Design review of a minibinder against a putative arylformamidase

The target is an alpha/beta hydrolase from Pseudomonadota, a putative arylformamidase, with the sequence: MTSSASPVLYRGMNRAELDAAYNNGAAVSDSAAWTESWRERSAQAQQKPGVLLDIPYADGERTKFDYFPAGAAKAPLFAFIHGGYWVRNSRDLFSFLATGPNAHGIDFVSIGYTLAPQARLPKIVDEIRQCLTYLTTRVDDLGYDRERIFVGGWSAGGHLTAMTCDHPAVRGALPISGVFDLEPLSLNYLNEPLQLTLEDIQTLSPLHHLRTGLPPQRLVVGGSELPELQRQSREYAAAAEKQNLDVKMRVLQGHHHYSILDELAKPDGGITSDLVKLISHASGPAR

The starting binder is a helical miniprotein of 94 residues: SEDEEEAEFLIRLVKAHIEPLNKKKEKLIELLAEGDEGDEEEIKRLIYRIRVNLRIALPLFKEFMKLNPDPDDDEAKEVKKTLEELKEFIEEQD

Here is the predicted structure of the unmutated complex.
Amino acid sequence: MTSSASPVLYRGMNRAELDAAYNNGAAVSDSAAWTESWRERSAQAQQKPGVLLDIPYADGERTKFDYFPAGAAKAPLFAFIHGGYWVRNSRDLFSFLATGPNAHGIDFVSIGYTLAPQARLPKIVDEIRQCLTYLTTRVDDLGYDRERIFVGGWSAGGHLTAMTCDHPAVRGALPISGVFDLEPLSLNYLNEPLQLTLEDIQTLSPLHHLRTGLPPQRLVVGGSELPELQRQSREYAAAAEKQNLDVKMRVLQGHHHYSILDELAKPDGGITSDLVKLISHASGPAR
Amino acid sequence: SEDEEEAEFLIRLVKAHIEPLNKKKEKLIELLAEGDEGDEEEIKRLIYRIRVNLRIALPLFKEFMKLNPDPDDDEAKEVKKTLEELKEFIEEQD
Repeated sequence: MTSSASPVLYRGMNRAELDAAYNNGAAVSDSAAWTESWRERSAQAQQKPGVLLDIPYADGERTKFDYFPAGAAKAPLFAFIHGGYWVRNSRDLFSFLATGPNAHGIDFVSIGYTLAPQARLPKIVDEIRQCLTYLTTRVDDLGYDRERIFVGGWSAGGHLTAMTCDHPAVRGALPISGVFDLEPLSLNYLNEPLQLTLEDIQTLSPLHHLRTGLPPQRLVVGGSELPELQRQSREYAAAAEKQNLDVKMRVLQGHHHYSILDELAKPDGGITSDLVKLISHASGPAR
Repeated sequence: SEDEEEAEFLIRLVKAHIEPLNKKKEKLIELLAEGDEGDEEEIKRLIYRIRVNLRIALPLFKEFMKLNPDPDDDEAKEVKKTLEELKEFIEEQD
């Protein structure tokens, strides 16, 4: 048992506690099995008719997206941003998520981006914005409705979702298990590859950018996720409520950091339902 | 200028499209060489993906050429040749 004699860095936590508080992989004993299941399911999703892979939106090796059409003309589009604390994973691991949205006539995109430390976080955020711009300028070739683009993401992708949902093309956002205040990450093991500065914490924490004009946001986090992950969503939603923004949050009881994604992969999943409702509510004129 | 910056972006983007197109072409050639043992569904998917990705890339190159019509641009000539070879290749699959 570690003594509390080590210096407190953040909210009563010493370094070891703060490292553990954000280590989602260690918190789930079979996280590797979840990832391997996603890989197999994603390989199957990639074989469906009409799927396009590796469409560049910029000139980097990872600045590409994959497109999974639902089959309906002028479908709304849900653009998904993967997690991995900006340092790991890839867009192809998450193709399995297309099946939930596609069952409701929603086109799905899986966005790739350059990883830290090859890119610093400001560049990564800029890459997501470039992708969103590309998706609005090339809609004629892909068939979705460029007036109904929604962005979402899981974990680090939830952070990127909240940081980029102010893009003019975005009608609504769905951060899943997100991070909205970067300060604790700057004080733990994650900062070695990220190298967050004080400026980065201030400018790239969505908590510091709540303002009038943001689109509707629906936050979801699992009730079995680490307390810091649940707090991150709860505090972001509370700050948004104080500013009368259309930001709502709910907790999915019985879900941990990995199992939660099945609620988007399933046609009748709880997050799939949240997405359908978000699209319905946000399909009106400009916000 | 903004036109010069847009032209630079467009040619880099077109070259980024060519890279995965060449990889898909190489895979398709490999699959076709397997004859009757080849995976017909994968061949069909690959032909479709090459055709659509090329259809996305060609207008980008045309837009680039409108902004930077230098007839002596060796980079543009090489990209044009590559796109034409890809177009001819995929038309032969139908």

The site consists mostly of loops. It runs from target Gln46 and Gln47, at the end of a helix, through the stretch from Gly50 to Asp59, and takes in a neighbouring patch around Tyr134, Arg138 and Asp141. In the starting design, the binder's first helix covers target Pro56 to Asp59, with binder Leu13 resting against target Pro56, Tyr57, Ala58 and Tyr134. The second helix lies along the earlier part of the stretch and reaches target Arg138 and Asp141. All structures and outcomes here are computed predictions, and no binding has been measured.

1. The change I56N replaces an isoleucine in the binder's second helix that sits against target Asp141. It likely disfavors complex formation, and the starting design is kept. The binder is modelled in a different pose, where Asn56 hydrogen bonds to the backbone of target Gln46, Lys48 and Val51 and also touches Gln47 and Pro49. The amide may prefer these exposed backbone groups to its original surroundings, but since the whole binder moves, the loss cannot be traced to one contact.

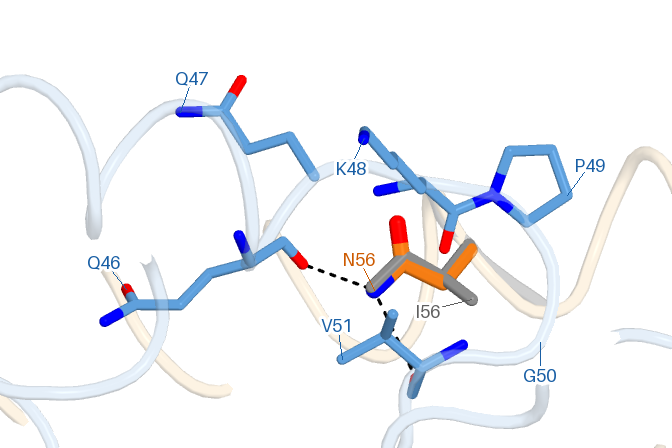
I56N near target Gln46 to Val51, with the old binder laid onto the new pose, the old side chain in gray, the new one in orange and target residues in blue. Here and below, any dashes link polar atoms that lie close in one sampled model; the text follows the consensus of the predictions, so the two can differ.

2. Binder Arg49, also in the second helix, hydrogen bonds to the backbone of target Gln46 and Val51 and leans on Leu53. The charge-removing change R49Q is predicted to weaken binding and is not carried forward. Gln49 keeps the bond to target Val51 and touches Leu52, but the bond to Gln46 is gone. Arginine's length and multiple donors probably let it bridge backbone groups that glutamine cannot span. A new salt bridge from binder Lys24 to target Asp54 does not make up the difference.

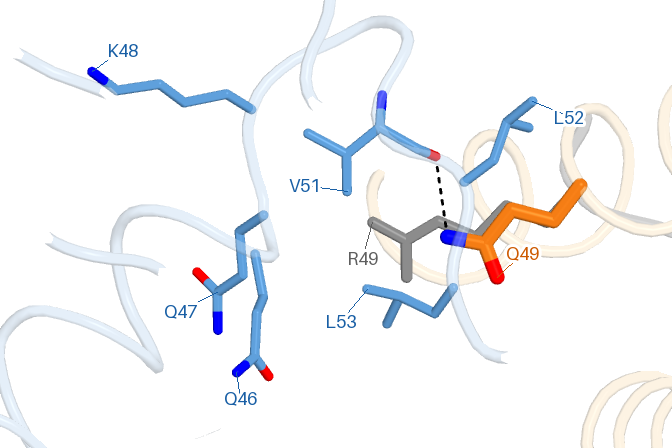
R49Q, shown with target Gln46 to Lys48 and Val51 to Leu53.

3. Binder Arg12, in the first helix, lies against target Asp59. Should the binder carry R12D, its predicted affinity falls steeply, so the arginine stays. Asp12 still touches target Asp59, which brings two negative charges together, and binder His17 loses its hydrogen bond to the backbone of target Pro56. Repulsion between the carboxylates is the likeliest cause.

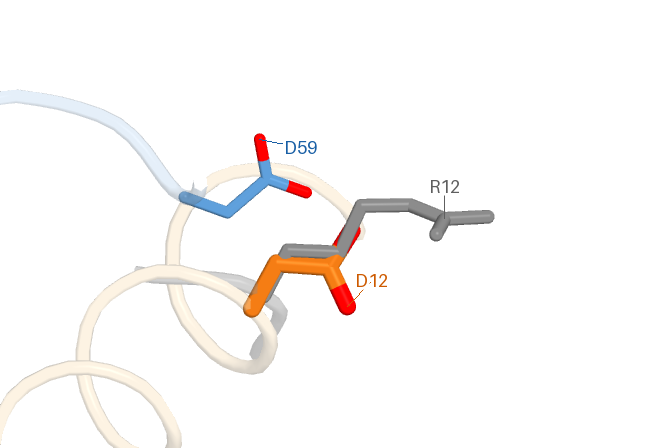
R12D, shown with target Asp59.

4. The change H17L replaces a first-helix histidine that both rests on target Pro56 and hydrogen bonds to its backbone. It likely disfavors complex formation by a wide margin and is dropped. The binder adopts another pose, with Leu17 against target Pro168, outside the original site. Histidine's flat, polar ring may help set the helix in place on the loop in a way that a branched hydrocarbon cannot.

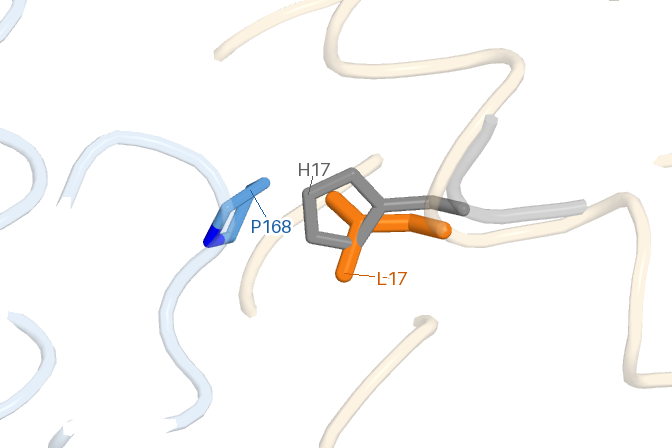
H17L, shown with target Pro168 and the old binder laid onto the new pose.

5. Binder Asn53, in the second helix, only grazes target Leu52, Leu53 and Ile55. The conservative change N53Q is predicted to strengthen binding, and this variant becomes the best design so far. Gln53 settles against target Ile55. The extra methylene probably closes a small gap while preserving the polar amide tip.

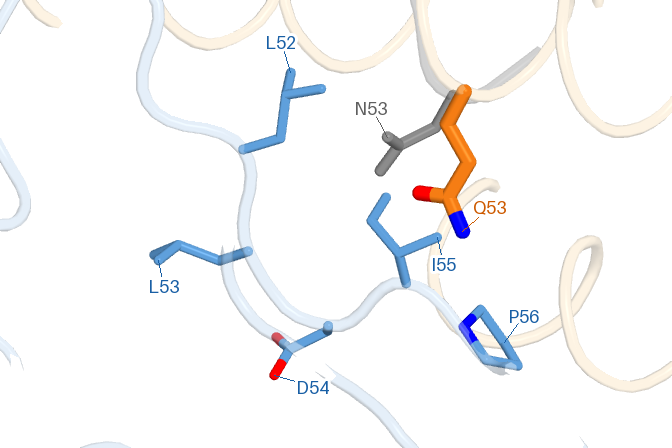
N53Q, shown with target Leu52 to Pro56.

6. Binder Val79 lies in the third helix and has no lasting contact with the target. Should the binder carry V79A on top of N53Q, its affinity is expected to hold about steady, and the change is not adopted. Ala79 makes no lasting contact either, which fits a position away from the interface. Binder Ala16 loses a contact with target Asp59, apparently at little cost.

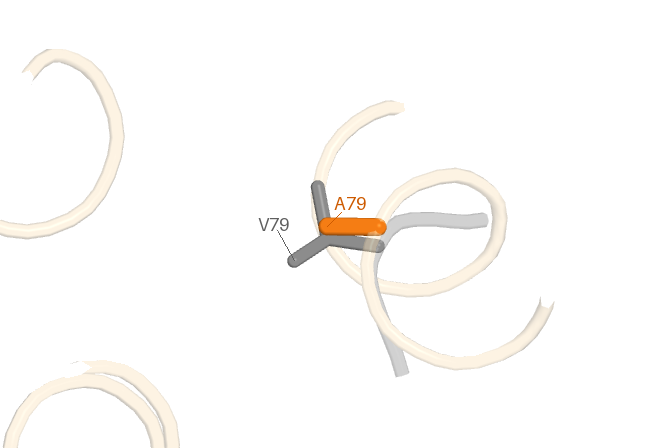
V79A, with no target residue close enough to be drawn.

7. The change R49Q comes up again, now alongside N53Q, where binder Arg49 bonds to the backbone of target Gln46 and Val51 and touches Leu52 and Leu53. It likely disfavors complex formation here too, and Arg49 is retained. Gln49 again holds only the Val51 bond and the Leu52 contact, while binder Ala16 comes away from target Asp59. The same result in two backgrounds supports the idea that arginine's reach to Gln46 matters.

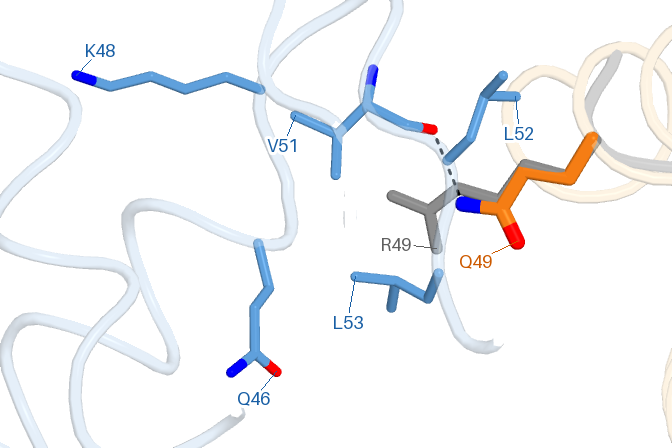
R49Q in the binder carrying N53Q, shown with target Gln46, Lys48 and Val51 to Leu53.

8. Binder Gln53 rests against target Ile55 in the best design so far. The polar-to-hydrophobic change Q53V greatly weakens computed binding, so the glutamine remains. Val53 has no persistent contact with the target. Valine might seem a natural partner for an isoleucine, but it is short and branches close to the backbone. Across asparagine, glutamine and valine, reach appears to count for more than hydrophobicity.

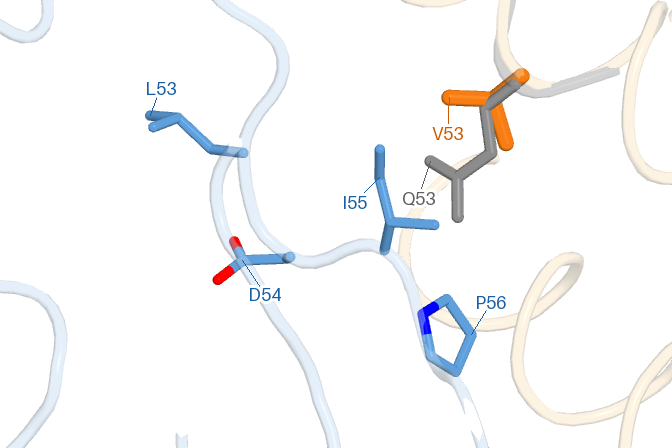
Q53V, shown with target Leu53 to Pro56.

9. Binder Arg45, in the second helix, lies against target Gln47. With R45Q, the binder's predicted affinity falls, and the change is set aside. Gln45 forms hydrogen bonds to the backbone of target Gln47 and Lys48, and binder Ala16 loses its contact with target Asp59. The new bonds seem not to replace arginine's packing or its charge, perhaps because hydrogen bonds at a surface must compete with water.

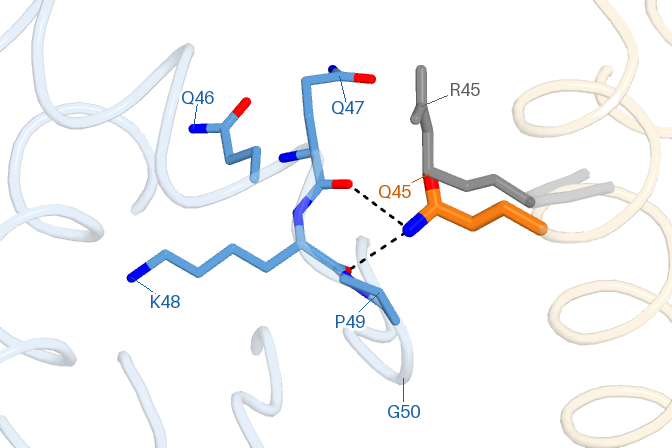
R45Q, shown with target Gln46 to Gly50.

10. The change L60T shortens a second-helix residue that leans on target Arg138. It likely leaves complex formation about the same, and the best design so far keeps its leucine. Thr60 has no lasting target contact. The contact from binder Ala16 to target Asp59 also disappears, as does the hydrogen bond from binder His17 to target Pro56. Leu60 therefore seems to contribute little, and losing that bond is probably not enough to explain the results for R12D or H17L.

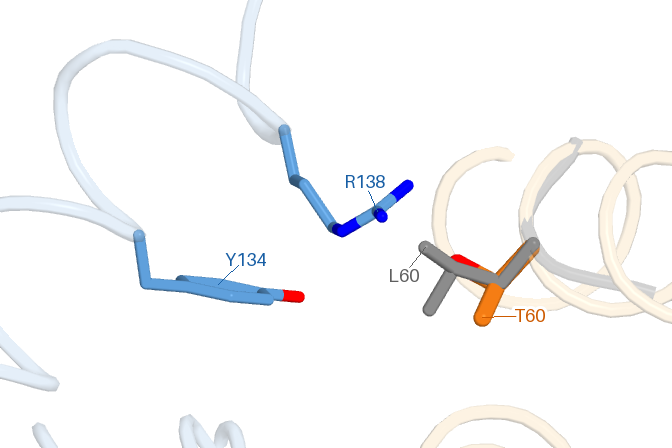
L60T, shown with target Tyr134 and Arg138.

11. In the best design so far, binder Arg12 both touches target Asp59 and forms a salt bridge with it. Removing the side chain with R12G leaves predicted binding roughly as it is, and the change is not taken up. Gly12 only brushes Asp59, binder His17 loses its hydrogen bonds to target Pro56 and Tyr134, and binder Arg49 comes off target Leu52. The contacts do not explain why these losses are tolerated. The result does suggest that R12D suffers from the added negative charge more than from the missing arginine.

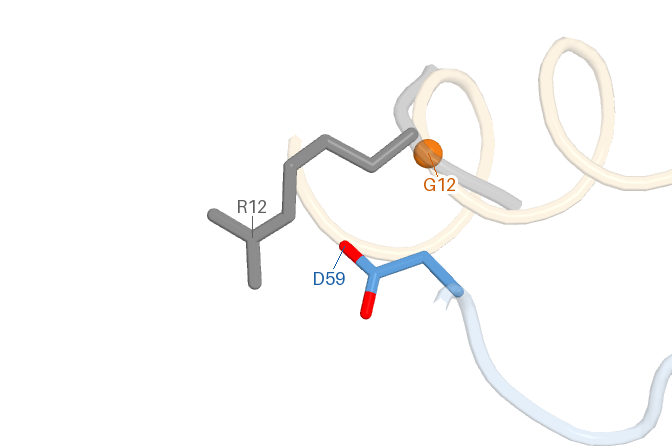
R12G, shown with target Asp59.

12. The change R45T puts a short, branched residue in place of the binder arginine that rests on target Gln47. Should the binder carry it, affinity is expected to fall, so Arg45 stays. Thr45 makes no sustained contact with the target. Since glutamine and threonine both fall short, one with hydrogen bonds to the target and one without, the position probably benefits from arginine's length, its charge or both.

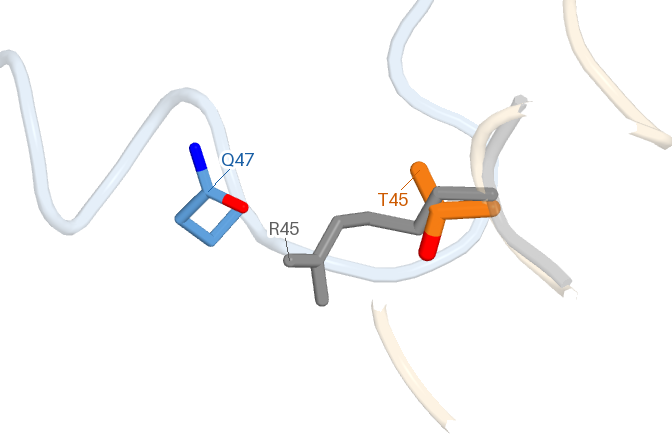
R45T, shown with target Gln47.

13. Binder Tyr48, in the second helix, covers target Gly50 and Leu52. The change Y48A likely disfavors complex formation and is not kept. Ala48 holds neither contact. A glycine leaves the loop backbone open to a flat ring, and the nearby leucine adds hydrophobic surface, so the loss probably comes from uncovering this patch.

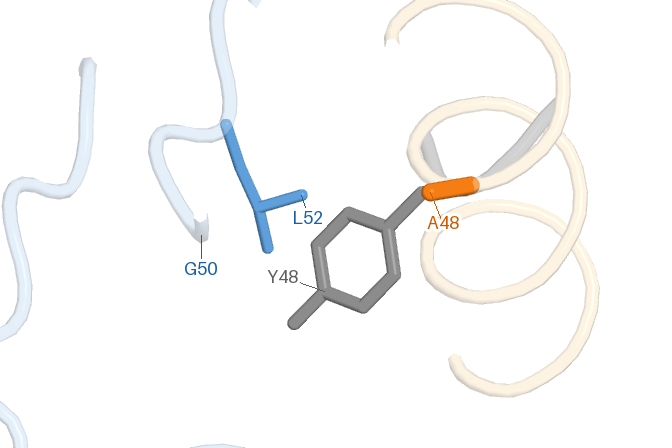
Y48A, shown with target Gly50 and Leu52.

14. Binder Pro20, in the first helix, makes only glancing contact with target Asp54 and Pro56. The proline-removing change P20V is predicted to strengthen binding, and this variant becomes the best design so far. Val20 fits against target Asp54, Pro56 and Lys64. Elsewhere, binder Phe9 gains a contact with target Ala58, and binder Ile56 with target Val139. Valine may simply fill the space better, or restoring the backbone hydrogen bond donor that proline lacks may let the helix sit closer. This variant does not separate the two effects.

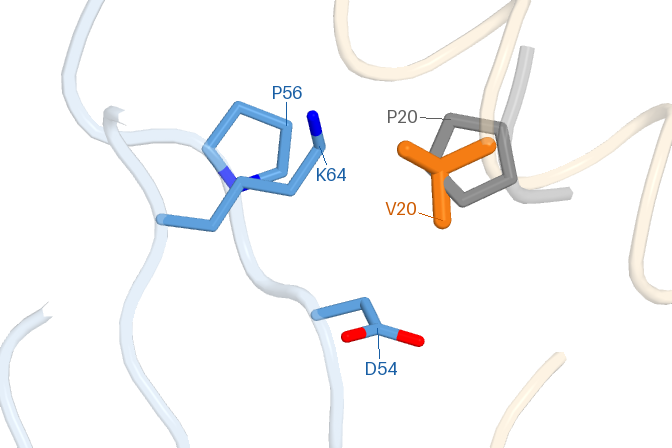
P20V, shown with target Asp54, Pro56 and Lys64.

The best design overall has the sequence: SEDEEEAEFLIRLVKAHIEVLNKKKEKLIELLAEGDEGDEEEIKRLIYRIRVQLRIALPLFKEFMKLNPDPDDDEAKEVKKTLEELKEFIEEQD

It carries P20V+N53Q, is predicted to be far better than the starting design, and has a confidently modelled interface.

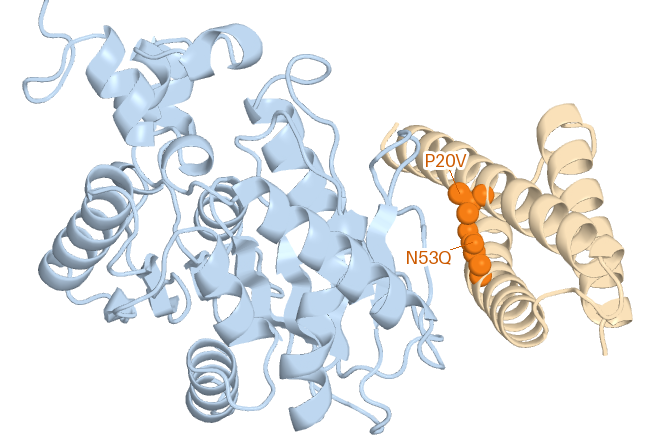
The whole final complex, with the target in pale blue, the binder in pale orange and the side chains of P20V+N53Q as orange spheres.

The predictions favor a binder that lays two helices closely along the target from Gln46 to Asp59. On the first helix, they favor histidine at position 17 against target Pro56, and valine over proline at position 20 against target Asp54, Pro56 and Lys64. Binder Leu13 sits against the loop and target Tyr134, and binder Glu6 and Glu63 form salt bridges with target Arg138 in the final model, though no variant tests these three. On the second helix, the predictions favor long or broad side chains: Arg45 on target Gln47, the Tyr48 ring over target Gly50 and Leu52, Arg49 bridging the backbone of target Gln46 and Val51, and Gln53 reaching target Ile55.

The predictions argue against shortening those four side chains, and against an acidic residue at binder position 12, beside target Asp59. They also disfavor leucine at position 17 and asparagine in place of the hydrophobic Ile56, each of which shifts the pose. Glycine at position 12, threonine at 60 and alanine at 79 are each tolerated without clear gain. In these models, the improvements come where a binder residue that only grazes the loop is replaced by one that fits against it.